The target is a No apical meristem-associated C-terminal domain-containing protein from Brassica, or possibly one domain of it: MRPPGVKATKSRGKKTVDEENAMKKFETMWNIKQQDMAMKERLSKMRFLDSLVAKKEHLSDYEEALKQKFTKELLFN

The starting binder is a nanobody (VHH): QVQLQESGGGLVQAGGSLRLSCAASGSTISTGFVTWYRQAPGKQREWVATMTLSGSTSYASSVEGRFTLSRDNAKNTVYLQMNSLKPEDTAVYYCNLLTVVGEYWGQGTQVTVSS

Here is the predicted structure of the unmutated complex.
């Protein structure tokens, strides 16, 4: 958003400041949502890996591959 | 503020044992995965062992059968019992706590295994 010209009235200047504040508030809410989604994704991966580790005795070849994949993803960076 | 303090490192002869401790403050250690990594000079950091949220354990093939994780919730501490140590186990050992909200590292403790 481009502010009005350099000679904008107080009313127009106040409107531009109000729009800027609303955008900052929206950006803050959006960032919080993105952090929440990242945390939920991390929790899901942790729970899944935990379930595979807990089933040590009889993992299929596919489950063993997934265990290795998520071990590398979460723990090896 | 979450802090991890490793201890128990030192110099030991091959075939010997050490027990490393990772004591946590600012977070309950059972709320995350606790992982030991190690790094020898000039090498990349290596995953060693992980204790999951449920307390299940997984080990790198190079240490399985020799190293054992355990947890004492009353002391908020995870232990790594290292038996049958070899010169190739020589490294700085780092404790890591991975929770839903963050990842935290200790300062490291040196383990040196002489032949």
């Amino acid at each position: 958003m481009r502010p009005p010209g350099v000679k904008a009235t107080k009313s127009r200047g106040k409107k531009t400041v109000d729009e800027e504040n609303a955008m900052k508030k929206f950006e803050t809410m959006w960032n919080i949502k993105q952090q929440d989604m990242a945390m939920k994704e991390r929790l899901s991966k942790m729970r899944f890996l935990d379930s595979l580790v807990a089933k040590k005795e009889h993992l299929s070849d596919y489950e063993e591959a997934l265990k290795q994949k998520f071990t590398k993803e979460l723990l090896f960076n | 503020q979450v802090q991890l303090q490793e201890s128990g490192g030192g110099l030991v002869q091959a075939g010997g044992s050490l027990r490393l401790s990772c004591a946590a403050s600012g977070s309950t250690i059972s709320t995350g995965f606790v992982t030991w990594y190690r790094q020898a000079p000039g090498k990349q950091r290596e995953w060693v062992a992980t204790m999951t949220l449920s307390g299940s354990t997984s080990y790198a093939s190079s240490v399985e059968g020799r190293f054992t994780l355990s947890r004492d919730n009353a002391k908020n501490t995870v232990y790594l019992q290292m038996n049958s140590l070899k010169p190739e186990d020589t490294a700085v050992y780092y404790c890591n706590l991975l929770t839903v909200v963050g990842e935290y590292w200790g300062q490291g403790t040196q383990v040196t295994v002489s032949s």

Residues are numbered sequentially along each chain, not by an antibody scheme. All structures and outcomes here are computed, so each verdict reflects how a predicted interface scores and none comes from an experiment.

The site is a helical surface that mixes hydrophobic side chains with the charged target residues R42 and D50. In the binder's CDR2, T52 and S54 hydrogen-bond to target D50, while S56 lies against target V53 and A54. F33 of CDR1 rests on target M46, L49 and D50. In CDR3, L98 meets target R42 and M46, the backbone of T99 hydrogen-bonds to target R42, and V100 covers target M39 and L43. Binder T50 and the framework residues Y37 and W47 gather around target L75, with Y37 also hydrogen-bonding to its backbone. This design is the first baseline, the running best against which a variant is compared.

The first variant combines the CDR2 swaps S54G, S56R and S58N, and it scores far below the baseline. Binder S54 normally holds target D50 through both its backbone and its hydroxyl, S56 sits against target V53 and A54, and S58 only grazes the surface. The variant has no reliable predicted pose, so its contacts cannot be read. Losing the hydroxyl at 54 or crowding position 56 could be responsible, but the swaps cannot be judged separately. None is kept.

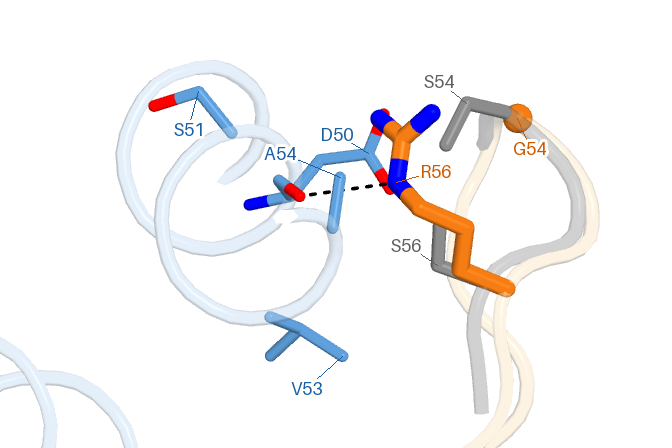
Binder swaps S56R and S54G near target D50, V53 and A54, with old side chains in gray, new ones in orange and target residues in blue. Throughout, dashed lines are the polar contacts of just the one model drawn; some don't hold up in repeat predictions, and the text doesn't count them.

Together, T52V and T57L in CDR2 and E103D in CDR3 score about level with the baseline. Valine resembles threonine in shape and keeps position 52 against target D50 and V53, but cannot make the hydrogen bond to D50. Binder positions 57 and 103 remain marginal. New backbone hydrogen bonds, from binder L53 to target D50 and from binder G102 to target R42, may offset the loss. The baseline stays as it is.

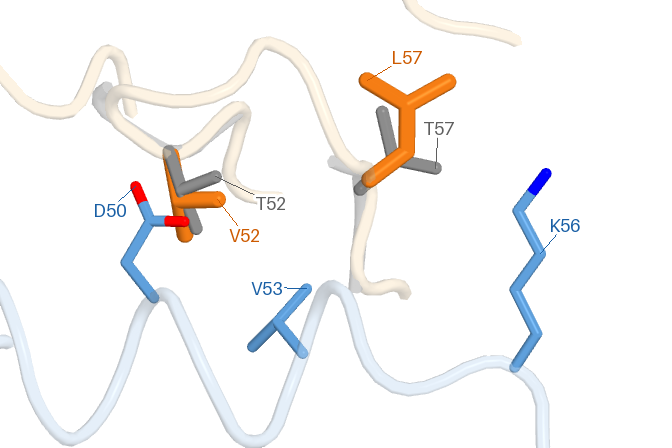
Binder swaps T52V and T57L beside target D50, V53 and K56.

L53K, a single swap in CDR2, scores below the baseline and is dropped. The leucine sits between the binder's T52 and S54 and only brushes target M46 and D50. A lysine might be expected to pair with that aspartate, yet the variant cannot be placed on the target with confidence. The light contacts of the leucine do not explain the decline.

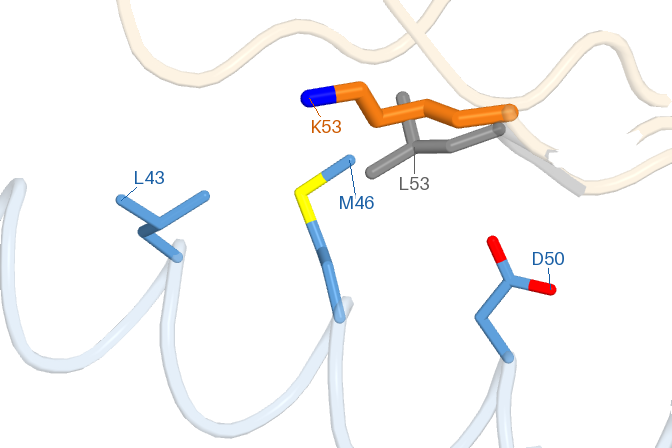
Binder swap L53K with target L43, M46 and D50.

L53R also scores below the baseline. Arginine offers a broader charged group with more hydrogen-bond donors than lysine, but the leucine's faint contact with target M46 and D50 again gives way to an uncertain pose. In this background, putting a positive charge near the target's aspartate is not enough to improve the interface, and leucine stays.

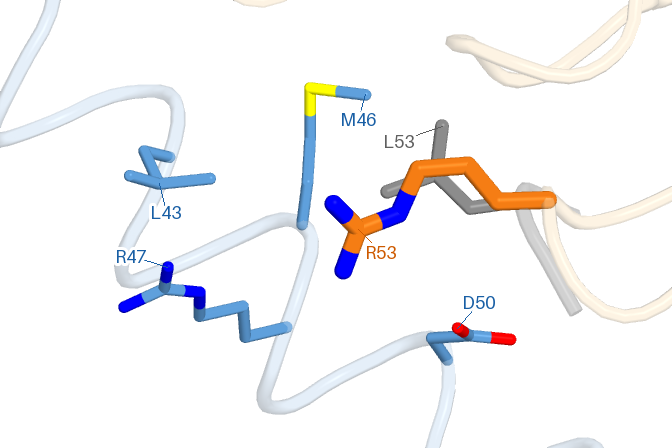
Binder swap L53R with target L43, M46, R47 and D50.

S58L, farther along CDR2, scores above the baseline. The serine scarcely reaches target V53 and K67, whereas the leucine settles against V53. A longer, nonpolar side chain probably helps by covering a hydrophobic surface that the small polar one leaves open, extending the patch already formed there by binder T52 and S56. S58L is carried forward in the new baseline.

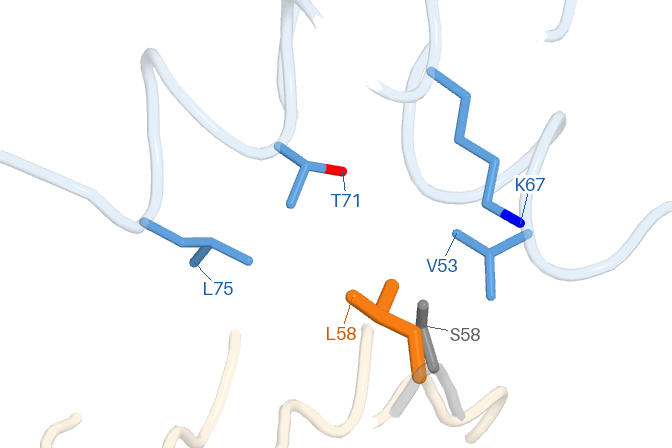
Binder swap S58L facing target V53, K67, T71 and L75.

With S54D, the design scores far below this new baseline. The serine hydrogen-bonds to target D50 through its backbone and side chain, and no dependable pose emerges once it is replaced. Aspartate exchanges a hydrogen-bond donor for a negative charge right next to the target's own carboxylate. Loss of the hydroxyl together with repulsion is the likely cause, and the swap is discarded.

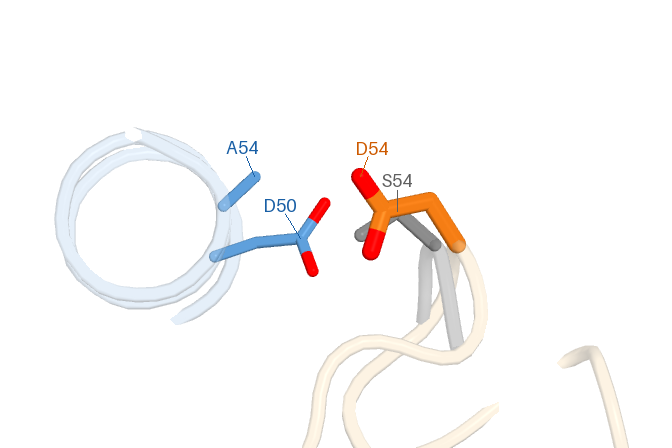
Binder swap S54D next to target D50 and A54.

S56Y likewise falls far below the baseline. This CDR2 serine lies directly against target V53 and A54, and with tyrosine in its place the binding arrangement is unresolved. Where a side chain as short as serine already reaches the helix, there may be little room for an aromatic ring, which could push the loop away from the target. The baseline keeps its serine.

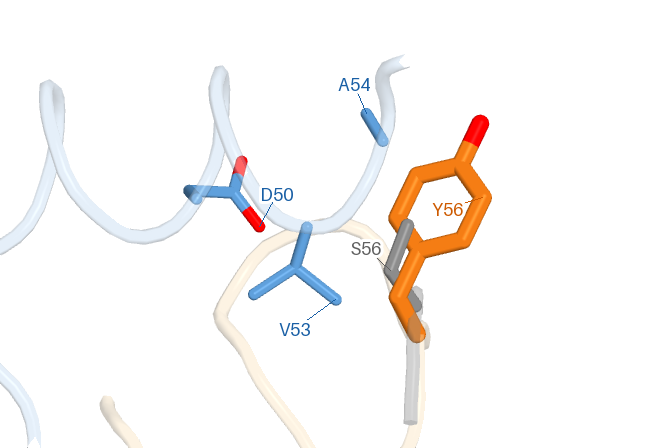
Binder swap S56Y beside target D50, V53 and A54.

In CDR3, L98N scores below the baseline. The leucine in the current baseline makes only glancing contact with target R42, M46 and L74, while the asparagine hydrogen-bonds to R42 and to the backbone of L74. Elsewhere, however, binder F33 loses its packing against target D50, and the backbone of binder V100 loses a hydrogen bond to target R42. The new polar contacts may come at the expense of the wider fit, and the swap is not retained.

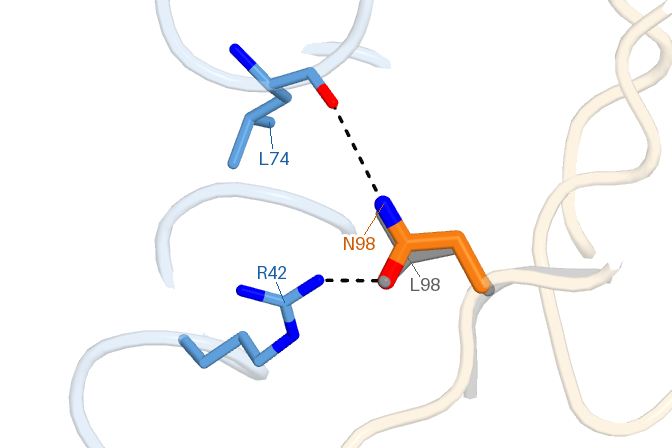
Binder swap L98N with target R42 and L74.

A variant carrying F33G in CDR1 with S54K and L58F in CDR2 scores far below the baseline. Each swap alters an existing contact: binder F33 spans target M46, L49 and D50, binder S54 bonds to target D50, and binder L58 leans on target V53. The resulting pose is too uncertain to interpret. Removing the ring at 33, losing the hydroxyl at 54 and enlarging position 58 are all possible costs, and this rejected variant does not distinguish among them.

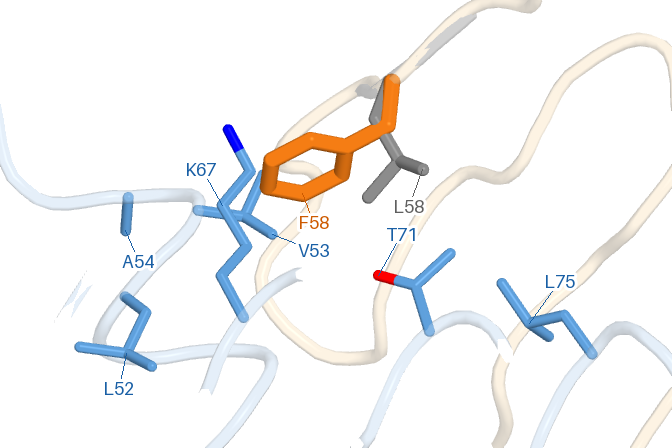
Binder swap L58F, with the variant laid onto the earlier design's pose, near target V53, K67, T71 and L75.

T50W puts the design far below the baseline as well. Binder T50, at the start of CDR2, touches target L75 alongside the framework residues Y37 and W47. Tryptophan offers much more hydrophobic surface, but no trustworthy pose is obtained with it. The space around target L75 is probably too full to accept so large a ring system, and threonine remains.

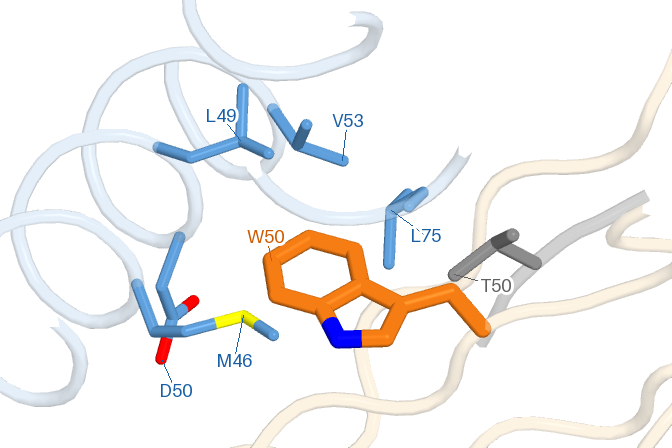
Binder swap T50W among target M46, L49, D50, V53 and L75.

The CDR2 combination S54Q, S56V and L58S scores far below the baseline. It replaces the serine that bonds to target D50, puts a branched side chain against target V53 and A54, and undoes the leucine that earlier improved the design by reaching V53. The complex is too poorly defined to show new contacts. The result agrees with the other variants that replace binder S54, although any of these swaps may contribute, and all are set aside.

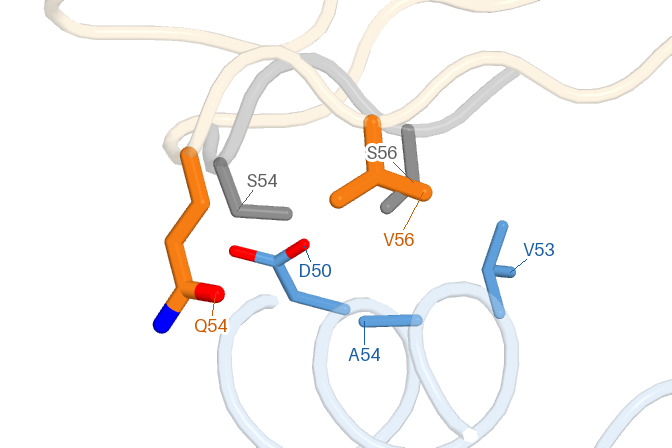
Binder swaps S56V and S54Q near target D50, V53 and A54.

V100P in CDR3 scores above the baseline. The valine lies on target M39 and L43, whereas the proline lies on L43 and M46, and the backbone hydrogen bond to target R42 persists. Proline has no amide hydrogen, but its carbonyl can still accept a bond from arginine. Its ring may suit this nonpolar stretch of helix while also restricting the loop to a useful shape. V100P joins S58L in the baseline.

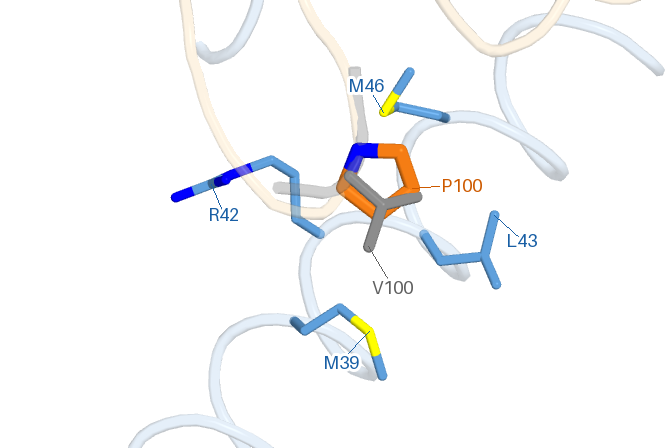
Binder swap V100P against target M39, R42, L43 and M46.

T31G, S56A and E103R, one swap in each CDR, together score above that baseline. Binder position 31 has no consistent target contact before or after. A56 keeps the serine's contact with target V53 and A54, using a small nonpolar side chain. R103, unlike the glutamate, reaches the target and hydrogen-bonds to the backbone of L74, though it also brings a positive charge close to target R42.

Elsewhere, binder L98 gains packing against target R42, while binder W47 loses its packing on target L75 and binder P100 its backbone bond to R42. The new hydrogen bond and the alanine's nonpolar fit are both plausible benefits, but neither is isolated. All three swaps pass into the baseline.

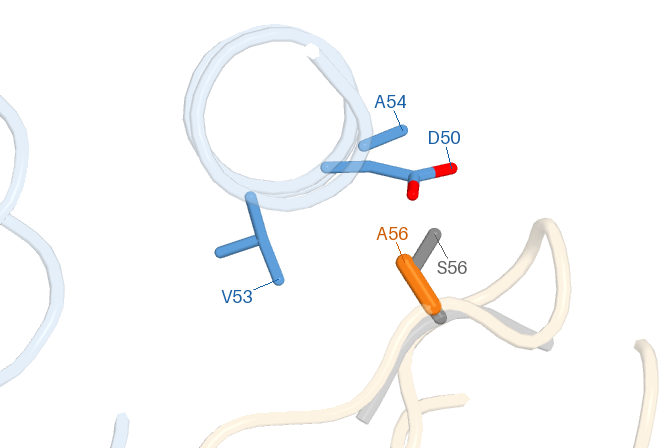
Binder swap S56A beside target D50, V53 and A54.

T28D in CDR1 leaves the score essentially unchanged. Neither threonine nor aspartate makes a lasting contact with the target, and although binder L53 picks up packing against target R47, no clear gain follows. Position 28 appears to tolerate a charge because it lies outside the interface. The swap is not adopted.

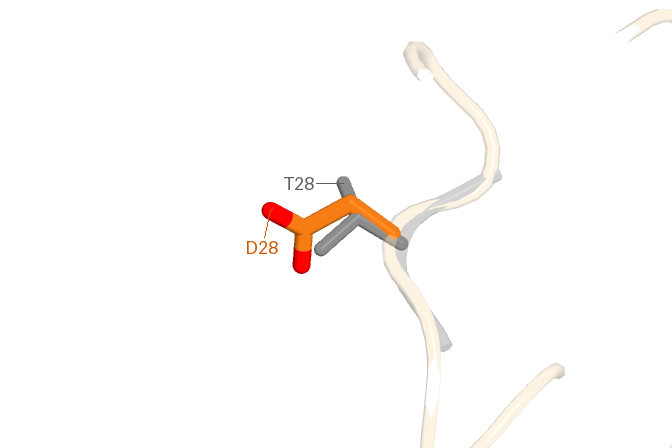
Binder swap T28D, with no target residue close enough to be drawn.

T99S in CDR3 scores on a par with the baseline. Both residues hydrogen-bond to target R42 through the binder's backbone, a contact that does not require threonine's extra methyl group. That probably explains why this conservative swap matters so little, and the baseline retains T99.

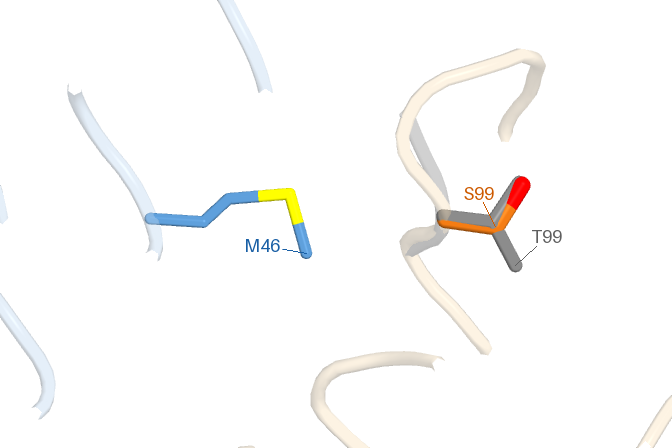
Binder swap T99S near target M46.

Back in CDR2, L53I scores about the same as the baseline. The leucine now rests against target M46, whereas isoleucine, which branches closer to the backbone, only skims M46 and D50. Loosening this contact has no evident cost, suggesting that it contributes little. Leucine is kept.

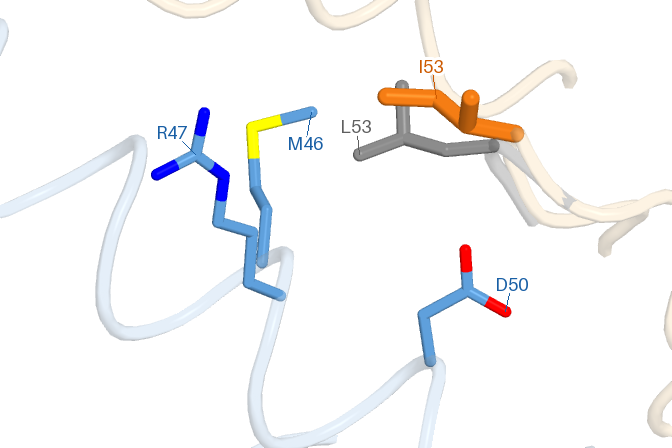
Binder swap L53I with target M46, R47 and D50.

L53K, made this time on the current baseline, scores roughly level with it and is not carried forward. The lysine gives up the leucine's packing on target M46 and makes only slight contact with target D50, without a salt bridge. The same swap lowers the score of the starting design, so its effect depends on the background. The swaps accepted since then may make the interface more tolerant at this position.

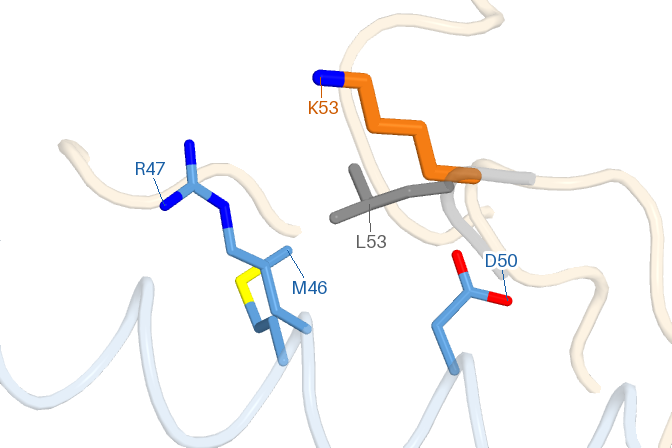
Binder swap L53K with target M46, R47 and D50.

T50S in CDR2, combined with L98R and R103N in CDR3, scores below the baseline. Binder S50 still meets target L75. R98 touches target L74 and bonds to its backbone, but lacks the leucine's packing on target R42 and M46, while N103 has no stable contact. Binder F33 gains contact with target L75, and the backbone bond to target R42 shifts from binder T99 to P100. The decline echoes L98N and is consistent with a nonpolar preference at 98, though the other swaps may share responsibility.

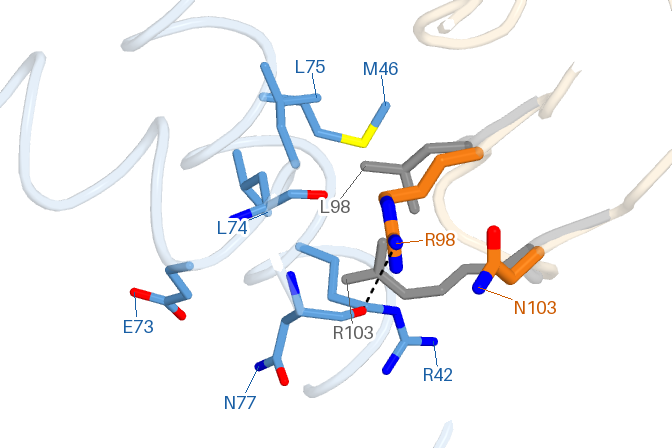
Binder swaps L98R and R103N near target R42, M46, L74 and L75.

The best design overall carries T31G, S56A, S58L, V100P and E103R. It scores far above the starting nanobody, and its interface is predicted with moderate confidence.

Its sequence is: QVQLQESGGGLVQAGGSLRLSCAASGSTISGGFVTWYRQAPGKQREWVATMTLSGATLYASSVEGRFTLSRDNAKNTVYLQMNSLKPEDTAVYYCNLLTPVGRYWGQGTQVTVSS

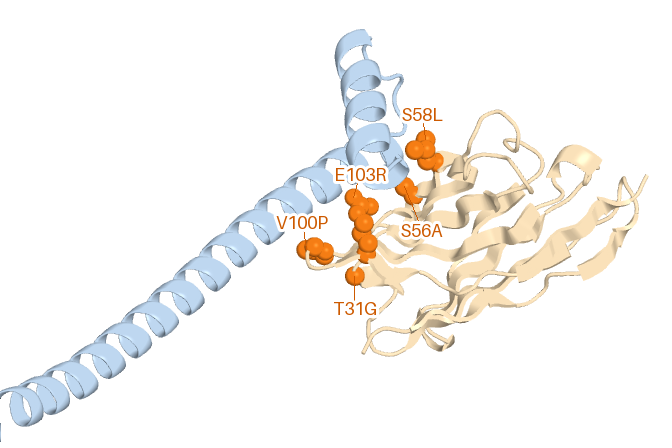
The whole final complex, with the target in pale blue, the binder in pale orange and the side chains that differ from the start as orange spheres.

Against this target, the predictions favor a binder that hydrogen-bonds to D50 and R42 and covers the nonpolar helical surface around them. In CDR2, that means serine at 54 for target D50, a small residue such as alanine or serine at 56, and leucine at 58 to reach target V53. Binder T52 also bonds to D50, although valine is tolerated there in one combination. In CDR3, the preferred pattern is leucine at 98, a backbone bond from threonine or serine at 99 to target R42, and proline at 100 over target M39, L43 and M46. Arginine at 103 reaches the backbone of target L74, but has support only as part of a combination. Binder F33 on target M46, L49 and D50, with binder Y37, W47 and T50 around target L75 and F76, completes the modelled interface.

The predictions disfavor replacing binder S54, placing bulky side chains at 50 or 56, and putting polar or charged residues at 98, even when these add hydrogen bonds. A positive charge at binder position 53 is neutral at best, despite the nearby target aspartate. The clearest predicted gains come from modest nonpolar swaps that fit the helical surface and leave the hydrogen bonds to target D50 in place.